# Designing a nanobody against a DUF2237 protein

The target is a DUF2237 domain-containing protein from Halothiobacillus.

Target sequence: MRDVFRTRLARAALGIFGICILMGANRAMSAEPIIQPIDPPDLNSSAAYEQNLYGRPLQACSKDLHAGADRSGYCRLSIADLGVHGVCAQMTEAFLSYTLSQGNDLITPRPDFRFPGLKPGDFWCVCAGRWQQALDAGVAPPVNPEATSYGVLATLFASDLNRHLIRPSQVPPSGEPKQ

Starting nanobody, numbered sequentially along the chain: AVQLQASGGGFVQPGGSLRLSCAASGFTFSLNSMGWFRQAPGKEREFVSAITPSGDTTYYADSVKGRFTISRDNSKNTVYLQMNSLRAEDTATYYCARDGSPGDGVQAAPTGYDVWGQGTQVTVSS

Structure prediction before any mutation:
Amino acid sequence: MRDVFRTRLARAALGIFGICILMGANRAMSAEPIIQPIDPPDLNSSAAYEQNLYGRPLQACSKDLHAGADRSGYCRLSIADLGVHGVCAQMTEAFLSYTLSQGNDLITPRPDFRFPGLKPGDFWCVCAGRWQQALDAGVAPPVNPEATSYGVLATLFASDLNRHLIRPSQVPPSGEPKQ
Amino acid sequence: AVQLQASGGGFVQPGGSLRLSCAASGFTFSLNSMGWFRQAPGKEREFVSAITPSGDTTYYADSVKGRFTISRDNSKNTVYLQMNSLRAEDTATYYCARDGSPGDGVQAAPTGYDVWGQGTQVTVSS
């Protein structure tokens, strides 16, 4: 239930502070940082378009595959991206098969678009609705929170994303282009 | 050759209805999102509606929501635009287009579309 997060003032801050304190009580061994949605995203603000789920600069999702609605390698939202392709997810066999069965074909090569088809392990910018659909079916792919747009929190719950964060050893290096 | 042929335009009174069709050939139609755009003389081409490859998700410009319905029949390689409650400001040449993105790629900007039909004229006048 997200109604406790809709308050822009003190109530949301108090609840989020409690959760953050508990999550940070121990030394972080292999623990993933948690997503802390203090307020609902303002889709009129630059934060929805320029920040990741941690409020930091959005990292590249996959430059090699030219991920993103603008094919920039970033899951950057824009008003032109009707599908809201803000979720940087690591492809799994289960997700690729499931989303294909639902009409989202990410495996068929499209040479006319220079798209070789995705394989398990590839990173791609998935639309928020497709990620939610996969979650409801029990096959949500792991999410790279540093490469996932803050703006997806307008439609996705932070608690769901926090349960599906990619393990750190599987995250590509910071998205720097090879020299 | 990859082709899109839009048809079904014509002259109609305000409040009337038209159904546009766009027949696709030369590519695997069911793998692509499709869009409808329109352009009045002296204006830029503007987004009207779009539909995902399976037809399970549809999008509309605010100016046409509730009046226009996009659909597709993948067995006939055809995308449709049902236009109801037509107004004078709907007068334009209507174009169908193929989204150039894989999967559920759906763009509101014309630059996101790599194949365009010839267009069909819709004129709404009393």

Every structure and every effect on binding described here is a computational prediction, not a measurement.

## Step 1: T52->S

The replacement T52->S, in the nanobody's CDR2, is expected to hurt relative to the starting design, our first template. Threonine has no steady contact with the target, yet with serine the complex cannot be placed reliably. The missing methyl group may help shape the loop.

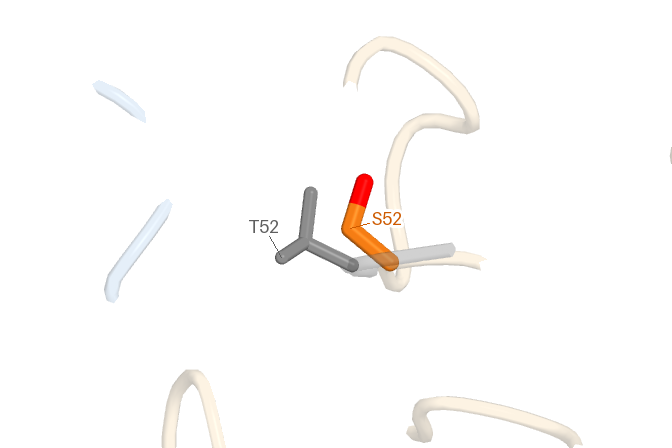
T52->S, with the old side chain in gray and the new one in orange; target residues, blue in other close-ups, are too distant to appear. Only one of the repeated predictions is pictured each time, with dashes for its possible hydrogen bonds; the text counts only contacts that most of the models share.

## Step 2: S54->D

With S54->D in CDR2, the nanobody is predicted to bind more weakly. Serine rests against target G103, whereas the aspartate variant has no dependable binding position. A charge may be hard to accommodate so near the target's backbone.

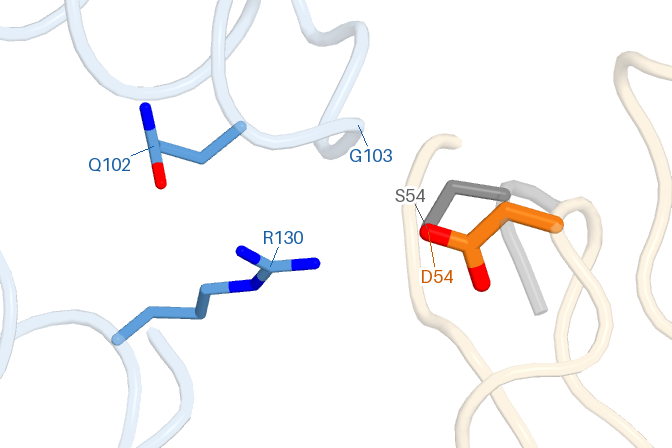
S54->D beside target Q102, G103 and R130.

## Step 3: P53->L

The predicted effect of P53->L, also in CDR2, is negative. Proline makes no lasting target contact, but leucine leaves the docking uncertain. Since proline restricts the backbone, its role may be to brace the loop.

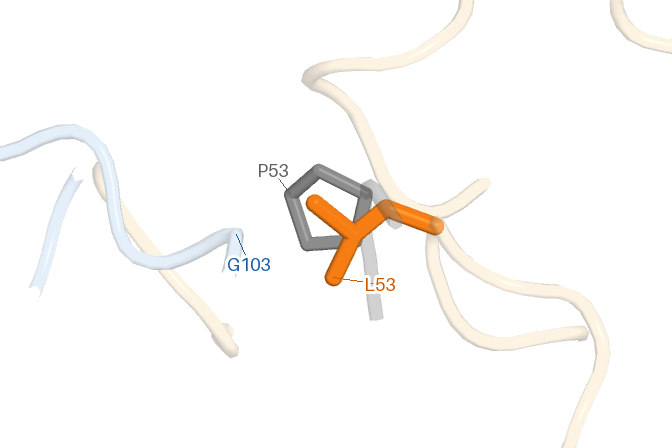
P53->L near target G103.

## Step 4: D104->W

In CDR3, D104->W is predicted to be damaging. The aspartate forms a salt bridge with target R130, and lies against target N104 with a backbone hydrogen bond. Tryptophan yields no reliable complex, which could reflect the lost charge, the added bulk or both.

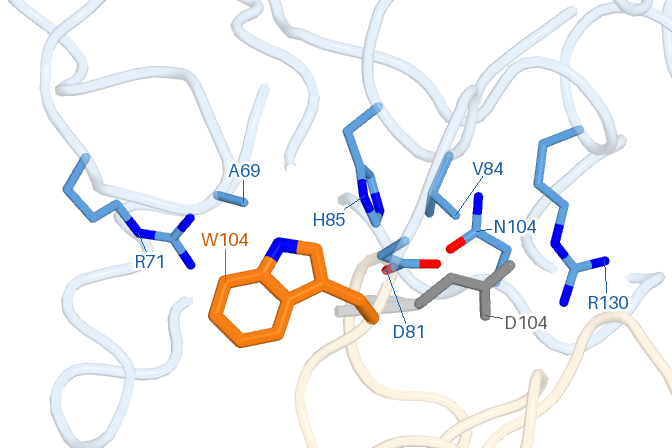
D104->W among target residues including H85, N104 and R130.

## Step 5: V106->L

The CDR3 replacement V106->L is expected to help greatly. Both residues touch target L82 and pair with it through a backbone hydrogen bond, but leucine also reaches target G83. Nearby, binder D104 trades its contacts with target N104 for one with C127. The longer hydrophobic side chain probably fits this target loop better, and L106 enters the template.

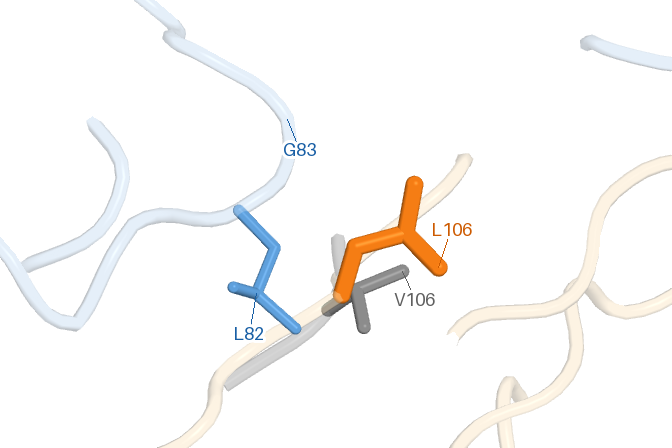
V106->L with target L82 and G83.

## Step 6: S101->L

S101->L, in CDR3, is predicted to be advantageous. Serine only grazes target A69 and F113, while leucine settles against target A69 and R71. Binder L106 also gains a backbone hydrogen bond with target G83. Leucine plausibly suits the nonpolar surface offered by alanine and the stem of arginine, and it is carried forward.

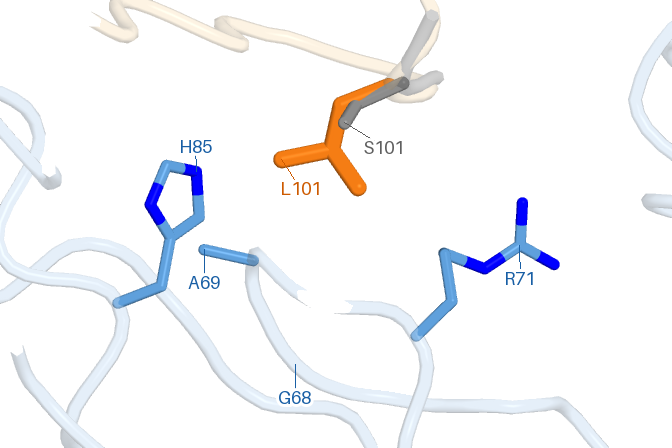
S101->L with target G68, A69, R71 and H85.

## Step 7: A108->V

With A108->V in CDR3, the design is predicted to bind far more weakly. Valine keeps alanine's backbone hydrogen bond to target A80 and its contacts with A80 and L82. However, binder Y59 loses a hydrogen bond to the backbone of target L82, and binder L106 loses its packing against L82 and its bond to G83. A new contact between binder L31 and target T108 does not compensate. The branched side chain may crowd its neighbours.

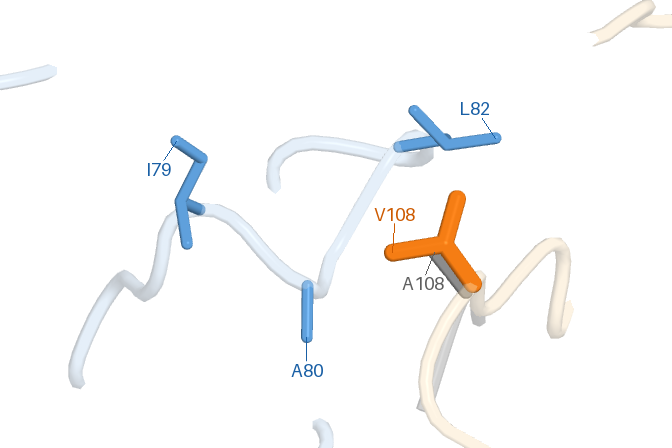
A108->V beside target I79, A80 and L82.

## Step 8: D56->L

D56->L, in CDR2, is expected to hurt. Aspartate makes a salt bridge with R130, on a target helix, whereas leucine merely brushes target Q102. The lost charge pair is the likely cost.

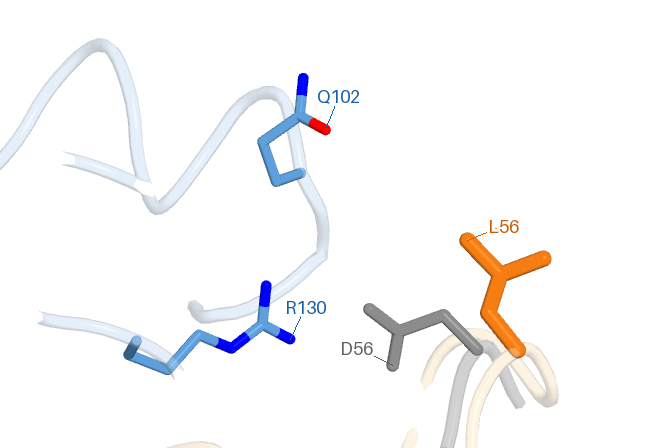
D56->L with target Q102 and R130.

## Step 9: G105->N

For G105->N in CDR3, the predicted effect is strongly negative. Glycine lightly touches target D81, G83 and H85, and with asparagine no trustworthy arrangement emerges. There may be no room for a side chain, or the loop may need glycine's backbone freedom.

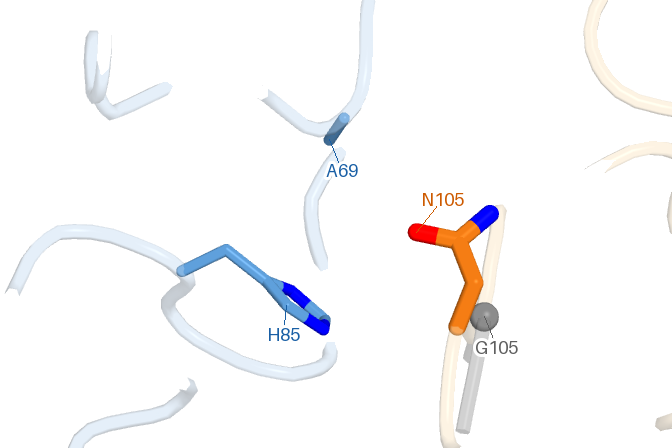
G105->N near target A69 and H85.

## Step 10: D99->F

The CDR3 replacement D99->F is predicted to be very damaging. Aspartate skims target F113, and phenylalanine only skims target A69. Elsewhere, binder D104 and Q107 gain contacts with target N104 and A80, respectively, but binder Y59 loses its hydrogen bond to target L82, and binder L106 lets go of G83. This pattern suggests a shifted loop.

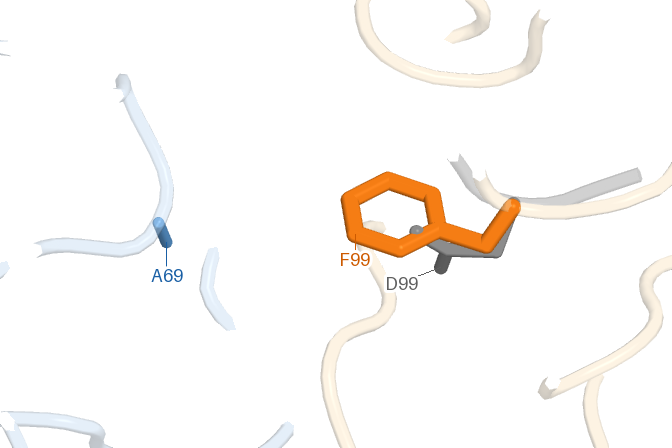
D99->F near target A69.

## Step 11: Q107->N

With Q107->N in CDR3, the nanobody is predicted to bind more tightly. Glutamine makes glancing contact with target A69, A80 and L82, and the shorter asparagine with A80 alone. Binder L106 loses its backbone hydrogen bond to target G83, so that bond appears dispensable. The contacts do not explain the gain, but N107 joins the template.

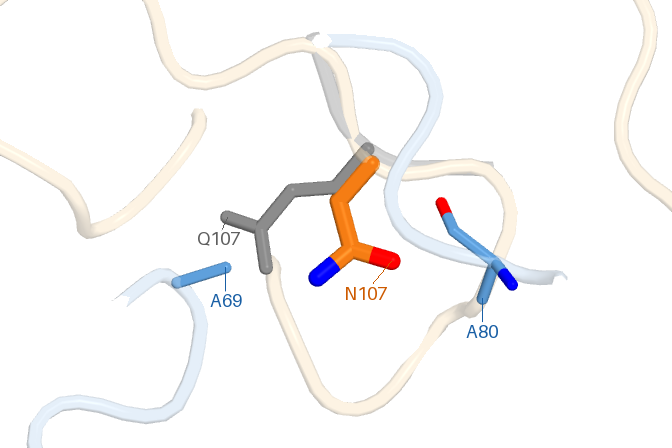
Q107->N with target A69 and A80.

## Step 12: G103->Y

G103->Y, in the binder's CDR3, is expected to hurt badly. Glycine has only faint contact with target N104, D105 and L106. Tyrosine presses against target D105, L106, R110 and F115 and hydrogen-bonds to the backbone of T108. More contact need not mean a better fit: the ring may strain the loop or shield charged groups from water.

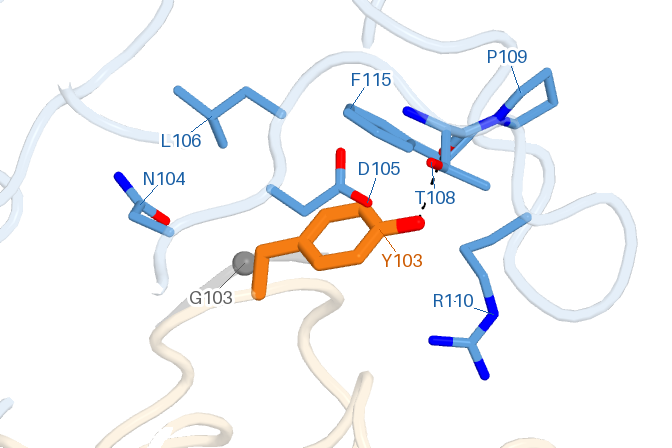
G103->Y among target residues including D105, L106, T108, R110 and F115.

## Step 13: D99->V

The predicted effect of D99->V in CDR3 is strongly negative. Like aspartate, valine hardly reaches target F113. Binder S54 and L106 lose contact with target G103 and G83, respectively, while binder D104 returns to target N104. Since both hydrophobic replacements fare poorly, D99 may support the loop through its charge or polarity.

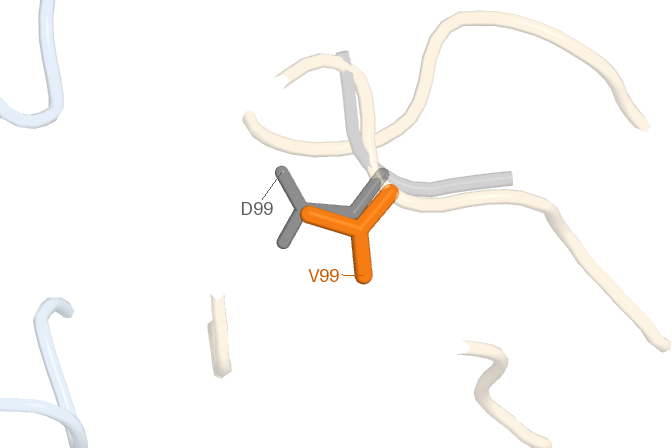
D99->V, with no target residue close enough to be drawn.

## Step 14: L106->V

L106->V, which restores the starting CDR3 residue, is predicted to be highly damaging. Valine keeps the hydrogen bond and packing with target L82 but no longer reaches G83. Binder D104 moves its backbone hydrogen bond from target H85 to N104, and binder S54 leaves target G103. This mirrors step 5 and supports the inference that leucine's reach matters.

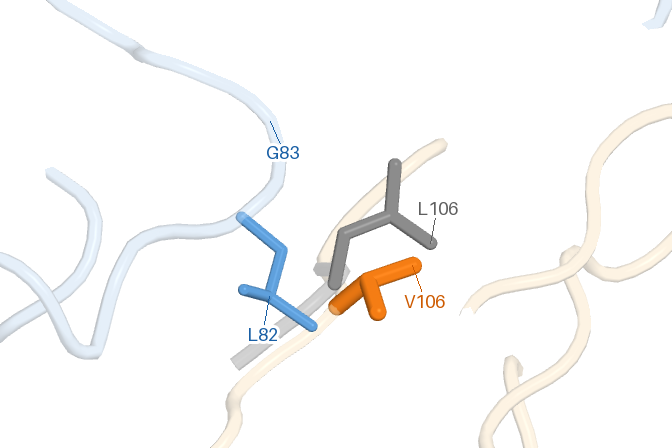
L106->V with target L82 and G83.

## Step 15: A108->K

A108->K in CDR3 is expected to hurt. Lysine preserves the backbone hydrogen bond to target A80 and the contacts with A80 and L82, and binder N107 now leans on A80 too. These contacts do not explain the loss, although together with step 7 the result suggests a preference for a small side chain.

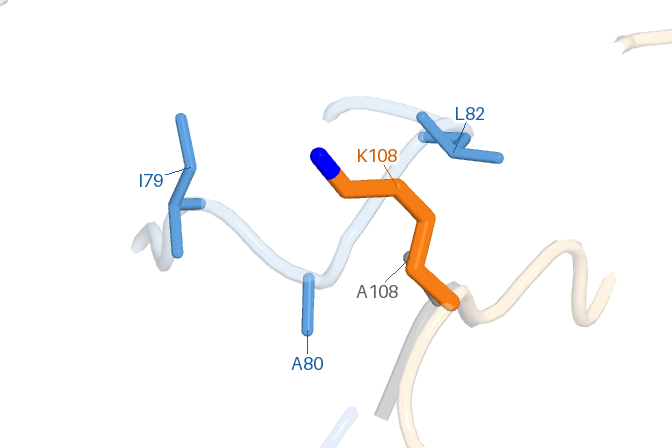
A108->K beside target I79, A80 and L82.

## Step 16: P102->I

With P102->I in CDR3, the design is predicted to bind more weakly. Proline nestles against target R71, F113 and F115. Isoleucine keeps both phenylalanines but exchanges R71 for target R110 and W124. Either residue suits an aromatic patch, so proline's advantage may lie in its rigidity or its contact with R71.

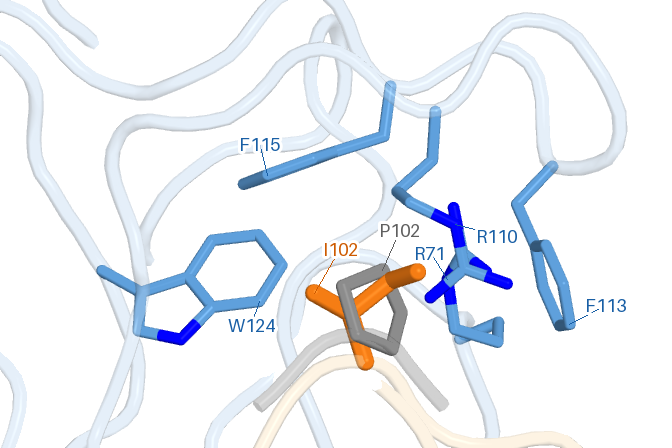
P102->I with target R71, R110, F113, F115 and W124.

## Step 17: D104->N

D104->N in CDR3 is predicted to be severely damaging. Aspartate has a backbone hydrogen bond to target H85 and the salt bridge to target R130, while the asparagine variant cannot be docked with confidence. Asparagine is almost the same size but neutral, which points to the charge as the key property, consistent with step 4.

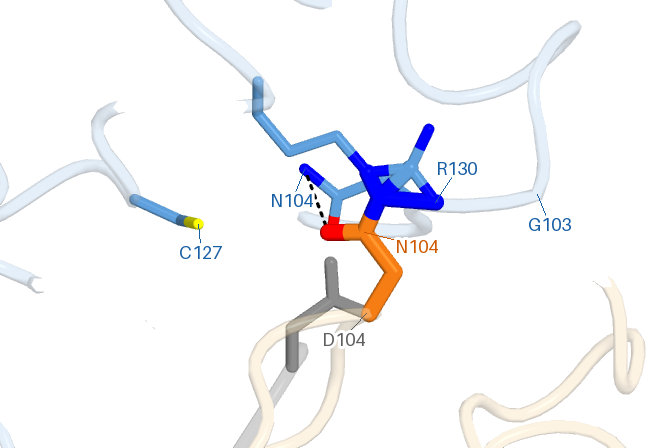
D104->N with target G103, N104, C127 and R130.

## What the target wants

The best design carries V106->L, S101->L and Q107->N. Its interface is modelled with confidence, and it is predicted to bind far more tightly than the starting nanobody.

Final sequence: AVQLQASGGGFVQPGGSLRLSCAASGFTFSLNSMGWFRQAPGKEREFVSAITPSGDTTYYADSVKGRFTISRDNSKNTVYLQMNSLRAEDTATYYCARDGLPGDGLNAAPTGYDVWGQGTQVTVSS

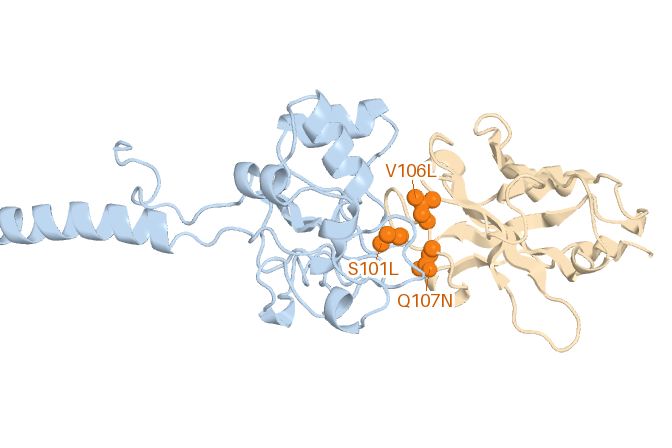
The final complex, with the target in pale blue, the binder in pale orange and the side chains that differ from the start as orange spheres.

The predictions favor a close hydrophobic fit around the target loop from A80 to G83. Binder L106 and a small A108 hold it through packing and backbone hydrogen bonds, while the binder's aromatic F47 and Y59 meet target L82. At binder position 107, asparagine is preferred to glutamine. Leucine at 101 covers target A69, R71 and H85, and proline at 102 fits against target F113 and F115.

They also favor negative charge at binder positions 56 and 104, facing target R130. Binder L31 and N32 hydrogen-bond to target R110, and binder R98 pairs with target D112, though no step tests these positions.

The changes predicted to be best avoided are neutralizing those two aspartates, enlarging binder G103, G105 or A108, and making position 99 hydrophobic. The binder's T52, P53 and S54 are also favored over the replacements tried, so a residue with little target contact is not necessarily free to change.